Q: What is the target, and where does the binder sit on it?

A: It is a condensation domain-containing protein from Gammaproteobacteria, possibly just one domain of it. The binder, a nanobody, covers a site made of a strand, its flanking loops and a neighboring helix.

Q: The target sequence is: LTPVQHAYLTGRMPGQTLGGVGCHLYQEFEGHCLTASQLEQAITTLLQRHPMLHIAFRPDGQQVWLPQPYWNGVTVHDLRHNDAESRQAYLDALRQRLSHRLLRVEIGETFDFQLTLLPDNRHRLHVNIDLLIIDASSFTLFFDELNALLAGESLPAI

The starting nanobody is: QVQLVESGGGSAQPGGSLRLSCAVSGSYYRINDMGWFRQAPGKQRELVARIDVASGSKNYADSVKGRFTISRDNGWNTVYLQSNSLKPEDSAVYYCNVEDEDSRAREVYNYWGQGTQVTVSS

A model of the two together, with the target as the first chain:
């Protein structure tokens, strides 16, 4: 797995907040040879390490701990057999849809990972994370841990 | 496999209207998203309109807002694009696109029609 050469931060300030102004980050990464199974295993490890990923946010601003984080796995878009024009059009549309997506933080949906499969074993990873659970400066550290796990490395004990 | 049948393209004069249809048939899991894209000569294919099947939420390109309407027939897995107040800039090949989701595998498959030409005289 390698990060994309020019990953873009395309987040918006959606205005959805519980007790204030909030925003989320949308970012894309490109690479090759990543499978949904590998990604899900790494994310599952990170969920066990980071309690903030277990929190739902009530409309009144209270935080609720969920015994199990709200996460149903990685959504996979298989574009490997689409022609180049179709792939690019769909990826552009998907970026617009996901970058404007409002996460349902009231039920604990504070992050989302989607994986697009492309020809020649390439992929694009689509990440949404709400800033209620992670600030923008911490996002890079979170992704460094993800990359380490995908490279087969162990993370320091917490 | 998903099969898409597009219809309704053709020629129009400026200010005119056309209604595009795309019927979804064949073997599929669950159609979650339906939409229309278009491609003019020498340009990249772009989204025109989409509809989320579950919520009914609709999304339009800025260039067609207020002129085009996407809709879905509840009973027939058919998506329509009612294209009013047509302009020469709307001339393009229009493609139907659908998302077929295997919920158990969390995989989304993307299918495209062969396209239908819309020509608005200048």
């Amino acid at each position: 797995l390698t990060p994309v050469q020019h990953a873009y931060l395309t987040g918006r300030m959606p205005g959805q907040t519980l007790g204030g102004v909030g925003c989320h980050l949308y970012q894309e990464f490109e690479g090759h040879c990543l499978t949904a199974s590998q990604l899900e295993q790494a994310i599952t490890t990170l969920l066990q390490r980071h309690p903030m990923l277990h929190i739902a946010f009530r409309p009144d601003g209270q935080q609720v701990w969920l015994p199990q984080p709200y996460w149903n796995g990685v959504t996979v878009h298989d574009l490997r057999h689409n022609d180049a024009e179709s792939r690019q059009a769909y990826l552009d549309a998907l970026r617009q849809r996901l970058s404007h997506r409002l996460l349902r933080v009231e039920i604990g949906e504070t992050f989302d990972f989607q994986l697009t499969l492309l020809p020649d074993n390439r992929h694009r990873l689509h990440v949404n994370i709400d800033l209620l659970i992670i600030d923008a400066s911490s996002f890079t550290l979170f992704f460094d841990e993800l990359n380490a796990l995908l490279a087969g490395e162990s993370l320091p004990a917490i | 496999q998903v099969q898409l049948v597009e219809s309704g393209g053709g020629s129009a004069q400026p200010g005119g209207s056309l209604r595009l249809s795309c019927a979804v048939s064949g073997s599929y899991y669950r159609i979650n998203d339906m939409g229309w894209f278009r491609q003019a000569p020498g340009k990249q294919r772009e989204l025109v309109a989409r509809i989320d099947v579950a919520s009914g939420s609709k999304n339009y390109a800025d260039s067609v807002k207020g002129r085009f309407t996407i809709s879905r027939d509840n009973g027939w897995n058919t998506v329509y694009l009612q294209s009013n107040s047509l302009k020469p800039e709307d001339s393009a090949v229009y493609y139907c696109n659908v998302e077929d989701e295997d919920s158990r595998a969390r995989e989304v498959y993307n299918y495209w029609g062969q396209g239908t030409q819309v020509t608005v005289s200048s």

How do they fit together?

A: The structures, like every change in binding described here, come from computation and not from experiment. Numbering runs straight along each chain, without an antibody scheme. The binder's CDR3 pairs backbone to backbone with the target strand at V76 and D78. Its framework lies against the target helix from E85 to A93, while its D33, R50 and E99 gather around the target's R97. Each mutant is compared with the baseline, the best design up to that point.

Q: What does E99->M do in the binder's CDR3?

A: It ranks far lower, so the starting design remains the baseline. The glutamate packs against and hydrogen-bonds to the target's Y90, and forms a salt bridge with R97. Methionine cannot supply those polar links, but the mutant has no reliable modelled placement, so the cause is uncertain.

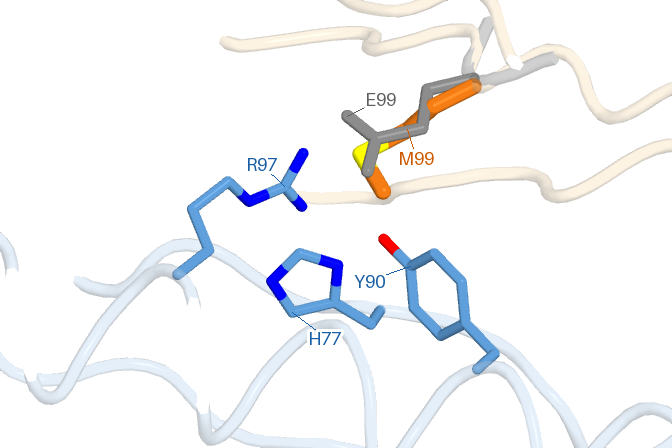
E99->M laid onto the baseline pose near target H77, Y90 and R97, with the old side chain gray, the new one orange and target residues blue. In every panel, a dashed line is a polar contact in that particular model; only those that persist from model to model count as bonds in the text.

Q: What about Y28->F + V108->I, in CDR1 and CDR3?

A: The pair is computed to be strongly unfavorable and is dropped. The binder's Y28 has no stable contact, while V108 rests on the target's H77 and makes backbone hydrogen bonds with V76 and D78. Both swaps are chemically mild, yet no dependable pose emerges, and neither can be blamed individually.

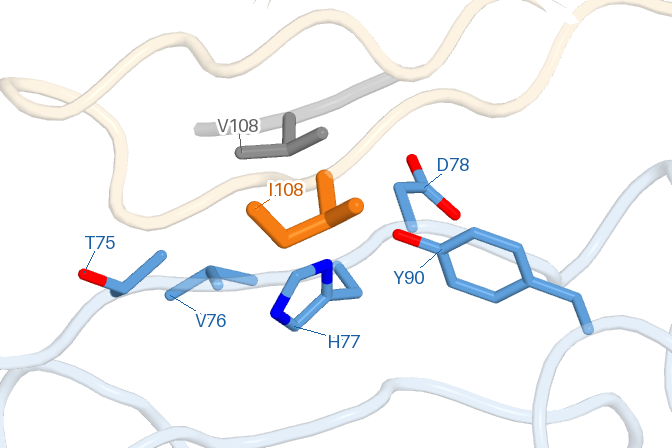
V108->I laid onto the baseline pose beside target T75, V76, H77, D78 and Y90.

Q: How does G56->L + N110->V, in CDR2 and CDR3, compare?

A: It scores above the starting design and becomes the baseline. Binder position 56 makes no lasting contact either way. Like the asparagine, V110 packs against the target's L79 and Y90, and it adds a backbone hydrogen bond to N82. The binder's W112 also gains a hydrogen bond to N82, and its E107 now touches target V76 and lies near the similarly charged D78. Valine plausibly suits the hydrophobic L79 and Y90 surface better, though the credit belongs to the pair.

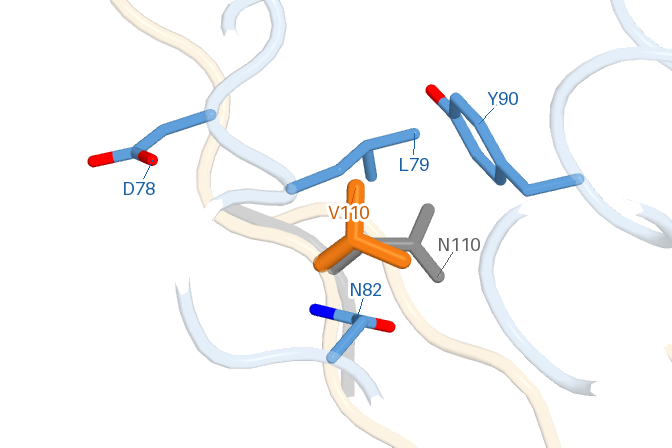
N110->V with target D78, L79, N82 and Y90.

Q: And V108->I alone, on this baseline?

A: It is expected to enhance affinity and is carried forward. In this baseline, valine offers only its backbone bonds to target V76 and D78. Isoleucine keeps them and packs against T75 and H77, probably because it reaches further while retaining the beta-branched shape that suits a strand. The same swap was in the rejected pair with Y28->F, so context appears to matter.

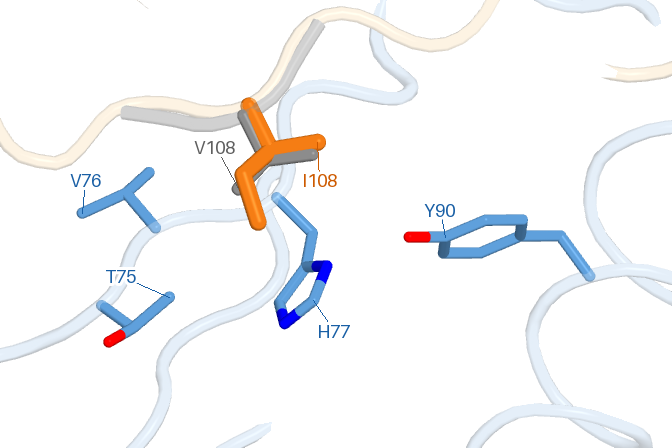
V108->I with target T75, V76, H77 and Y90.

Q: What happens with I108->H?

A: This mutant scores far below the baseline, and isoleucine stays. No trustworthy pose is found to replace the packing on target T75 and H77 and the strand pairing. A flat, polar ring may fit poorly where a branched aliphatic side chain sits, but that is an inference.

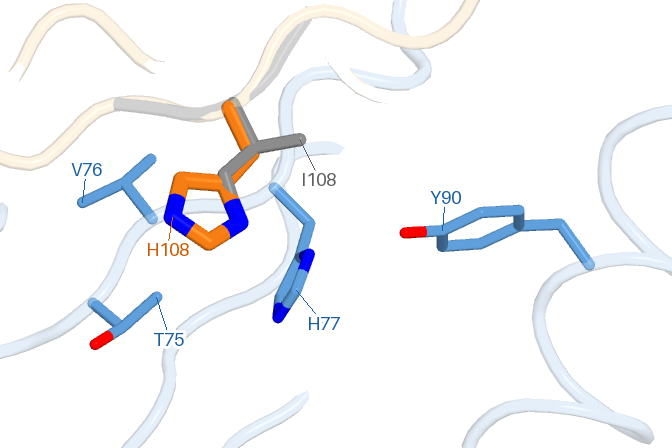
I108->H with target T75, V76, H77 and Y90.

Q: What does R50->W do in CDR2?

A: It ranks about level, leaving the baseline as it is. The binder's arginine packs against the target's R97, putting two positive charges close together. Tryptophan keeps the packing without that charge, to no evident benefit. Perhaps the binder's acidic D33 and E99 already offset the repulsion.

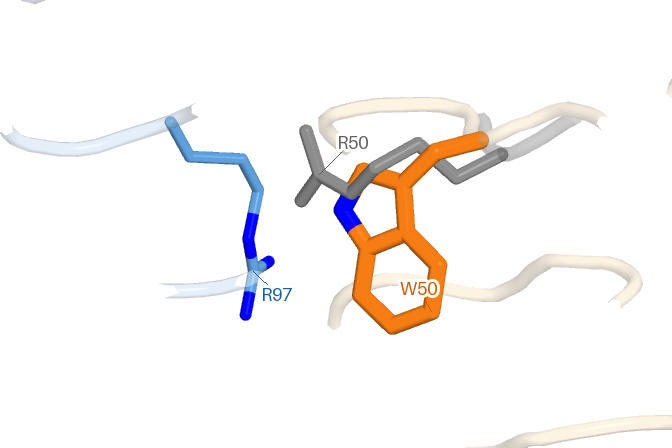
R50->W beside target R97.

Q: How does V110->L fare in CDR3?

A: It is expected to reduce affinity sharply, so valine is retained. V110 nestles against the target's L79 and Y90, with a backbone bond to N82, whereas the leucine mutant cannot be placed with confidence. Leucine is hydrophobic too, so its greater length or different branching may be the difficulty.

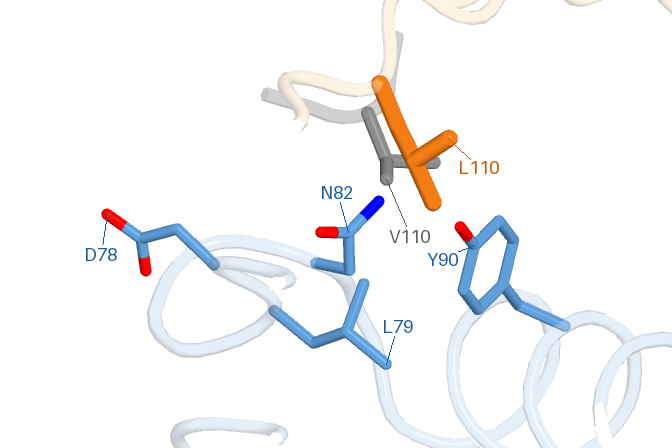
V110->L with target D78, L79, N82 and Y90.

Q: What about R50->Y?

A: The swap is computed to be neutral and is not adopted. Tyrosine lies against the target's R97 as arginine does, without the positive charge. Aromatic rings often stack well on arginine, but neither ring tried here offers a predicted advantage.

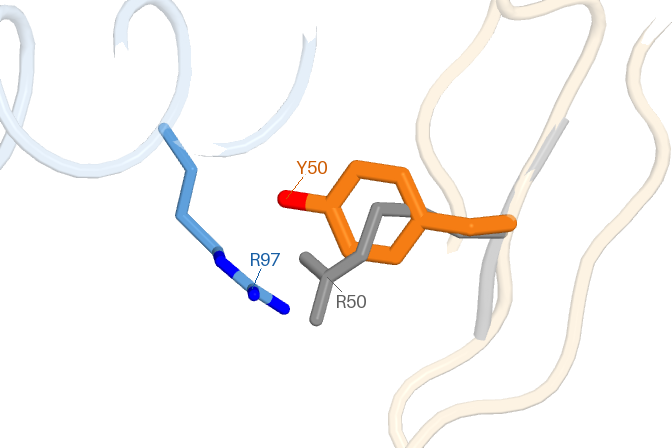
R50->Y beside target R97.

Q: What is the effect of D33->N + I108->L, in CDR1 and CDR3?

A: Together they rank much lower and are set aside. Asparagine removes the charge behind the binder's salt bridge from D33 to target R97. Leucine moves the branch point of the side chain that packs on target T75 and H77. With two swaps and no credible pose, the loss cannot be assigned to either.

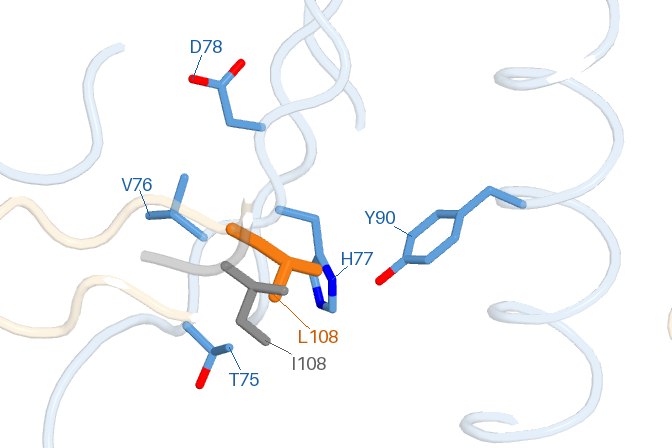
I108->L laid onto the baseline pose beside target T75, V76, H77, D78 and Y90.

Q: And D33->E?

A: It scores on a par with the baseline, which keeps aspartate. Glutamate forms the same salt bridge with the target's R97, so this contact seems to accommodate an extra methylene.

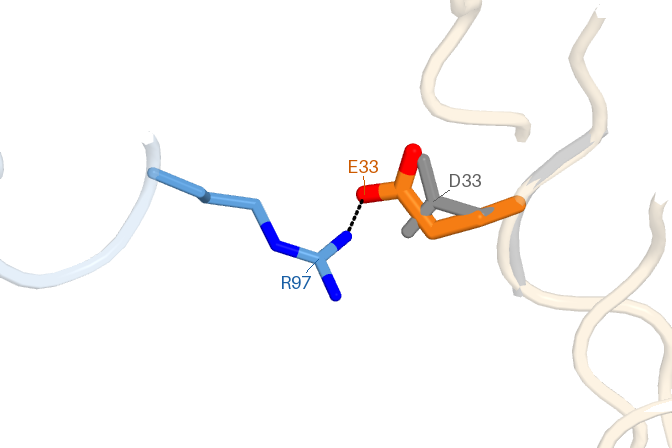
D33->E beside target R97.

Q: What does Y28->F do by itself?

A: Affinity is expected to stay much the same, and tyrosine remains. Neither ring contacts the target consistently, so removing the hydroxyl changes little. Its two swaps being harmless separately on later baselines, the poor result for Y28->F + V108->I is left unexplained.

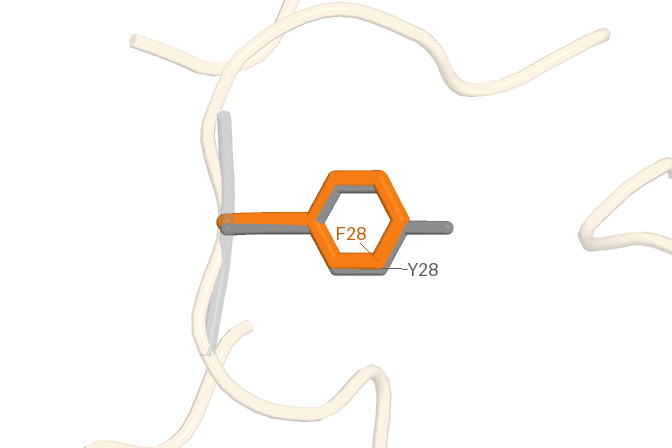
Y28->F, with no target residue close enough to be drawn.

Q: How about E107->T in CDR3?

A: It is computed to be favorable, and this mutant is the new baseline. The glutamate packs on the target's V76 and D78 and forms a salt bridge with R80, but also brings its negative charge close to D78. Threonine keeps only the V76 packing. Relief from repulsion, perhaps helped by threonine's preference for strands, seems to outweigh the lost salt bridge.

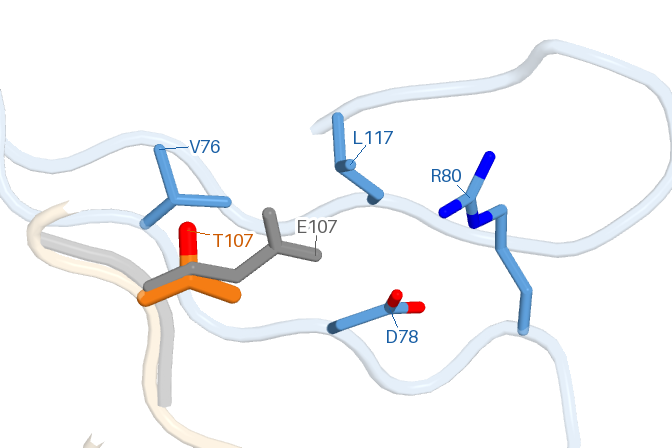
E107->T with target V76, D78, R80 and L117.

Q: What comes of D33->L in CDR1?

A: It ranks alongside the baseline and is not kept. The salt bridge to the target's R97 disappears, and leucine only grazes that residue. The bridge therefore appears to contribute little net affinity in this model, as is common for charge pairs exposed to water.

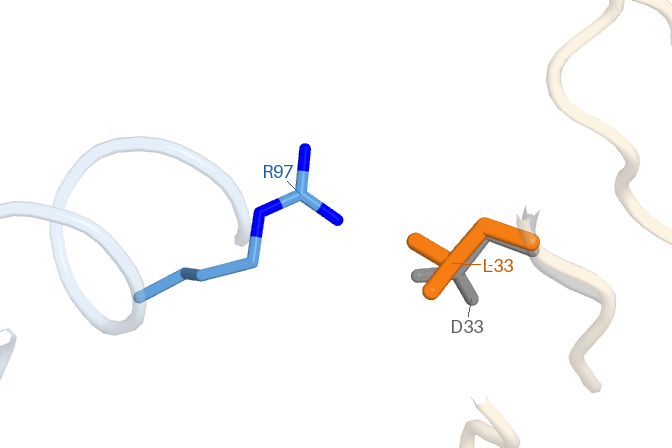
D33->L beside target R97.

Q: And E99->L in CDR3?

A: It scores about the same, so glutamate stays. Leucine still packs on the target's Y90 but gives up the hydrogen bond to it and the salt bridge to R97. Elsewhere, the binder's D33 and R50 lose their contacts with R97, and its Q39 stops packing on target E85. Hydrophobic contact with Y90 may compensate. Lost charge alone thus seems unable to explain the methionine result, although that arises on a different baseline.

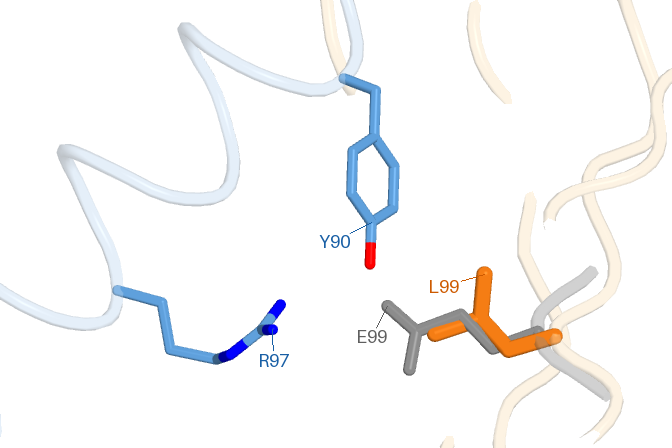
E99->L with target Y90 and R97.

Q: What does R106->Q do in CDR3?

A: It is computed to be roughly neutral, and the baseline stands. Arginine hydrogen-bonds to the target's backbone at N72, G73 and V74 and to T75, and packs on N72 and G73. Glutamine keeps just the N72 hydrogen bond and the main-chain pairing with V76. Arginine's wider network apparently adds little.

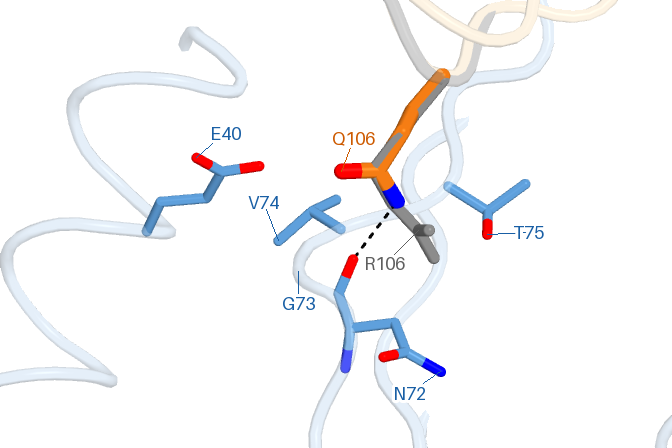
R106->Q with target E40, N72, G73, V74 and T75.

Q: How does R106->K compare?

A: No real change in affinity is expected, and arginine is retained. Lysine preserves the packing on target N72 and G73, the hydrogen bond to the N72 backbone and the pairing with V76, but loses the other hydrogen bonds. All three residues share the N72 and V76 bonds, which may be what counts here.

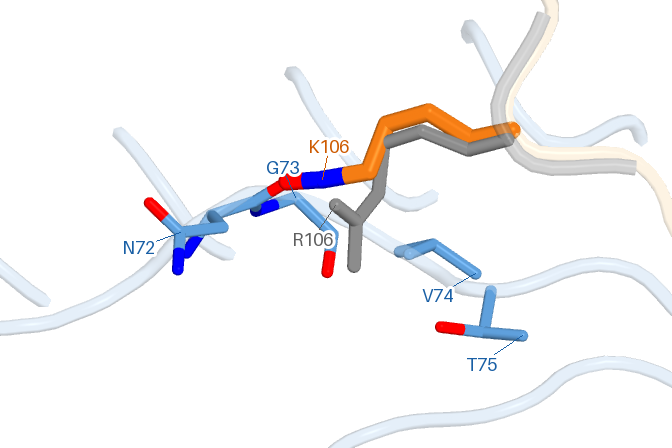
R106->K with target N72, G73, V74 and T75.

Q: What about D33->I?

A: It ranks neither higher nor lower, so aspartate remains. Like leucine, isoleucine hardly reaches the target's R97 and cannot form a salt bridge. This tolerance points toward I108->L as the likelier problem in D33->N + I108->L, though neither of those swaps is tested alone.

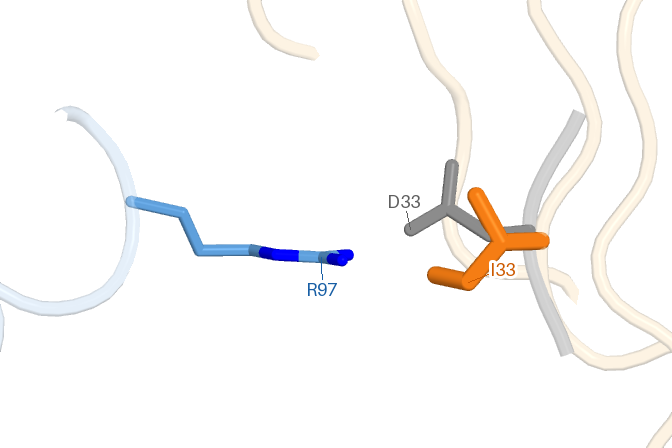
D33->I beside target R97.

Q: Which design comes out best overall?

A: The one carrying G56->L + E107->T + V108->I + N110->V. It ranks far higher than the start, and its interface is predicted with confidence. Its sequence is: QVQLVESGGGSAQPGGSLRLSCAVSGSYYRINDMGWFRQAPGKQRELVARIDVASLSKNYADSVKGRFTISRDNGWNTVYLQSNSLKPEDSAVYYCNVEDEDSRARTIYVYWGQGTQVTVSS

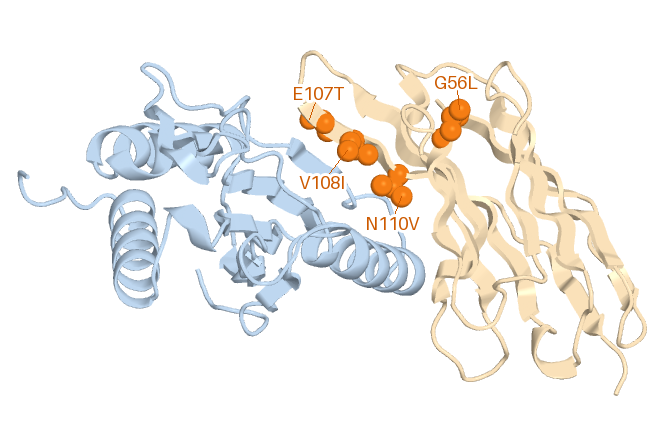
The whole final complex, with the target pale blue, the binder pale orange and side chains that differ from the start as orange spheres.

Q: What does this target want from a binder?

A: The predictions favor a CDR3 that pairs with the target strand at V76 and D78 and presents compact, beta-branched side chains. That means threonine at binder position 107 against target V76, isoleucine at 108 against H77, and valine at 110 against L79 and Y90, although that valine arrives together with G56->L. They disfavor histidine at 108, leucine at 110 and, more mildly, glutamate at 107 beside the target's D78.

Around this core, the modelled binder sets F37 and L47 against the helix's small alanines, and Q39, R45 and W112 against target E85, S86 and N82, with Y109 on D78. None of these binder positions is varied, so their importance is untested.

The edges look more permissive. Binder position 106 accepts arginine, lysine or glutamine, all long hydrogen-bond donors. Position 99 accepts glutamate or leucine against target Y90, while methionine is strongly disfavored on the starting design. Near the target's R97, binder position 33 can be acidic or aliphatic, and 50 can be arginine or aromatic. Overall, the predictions favor a close fit along the strand more than extra salt bridges or side-chain hydrogen bonds.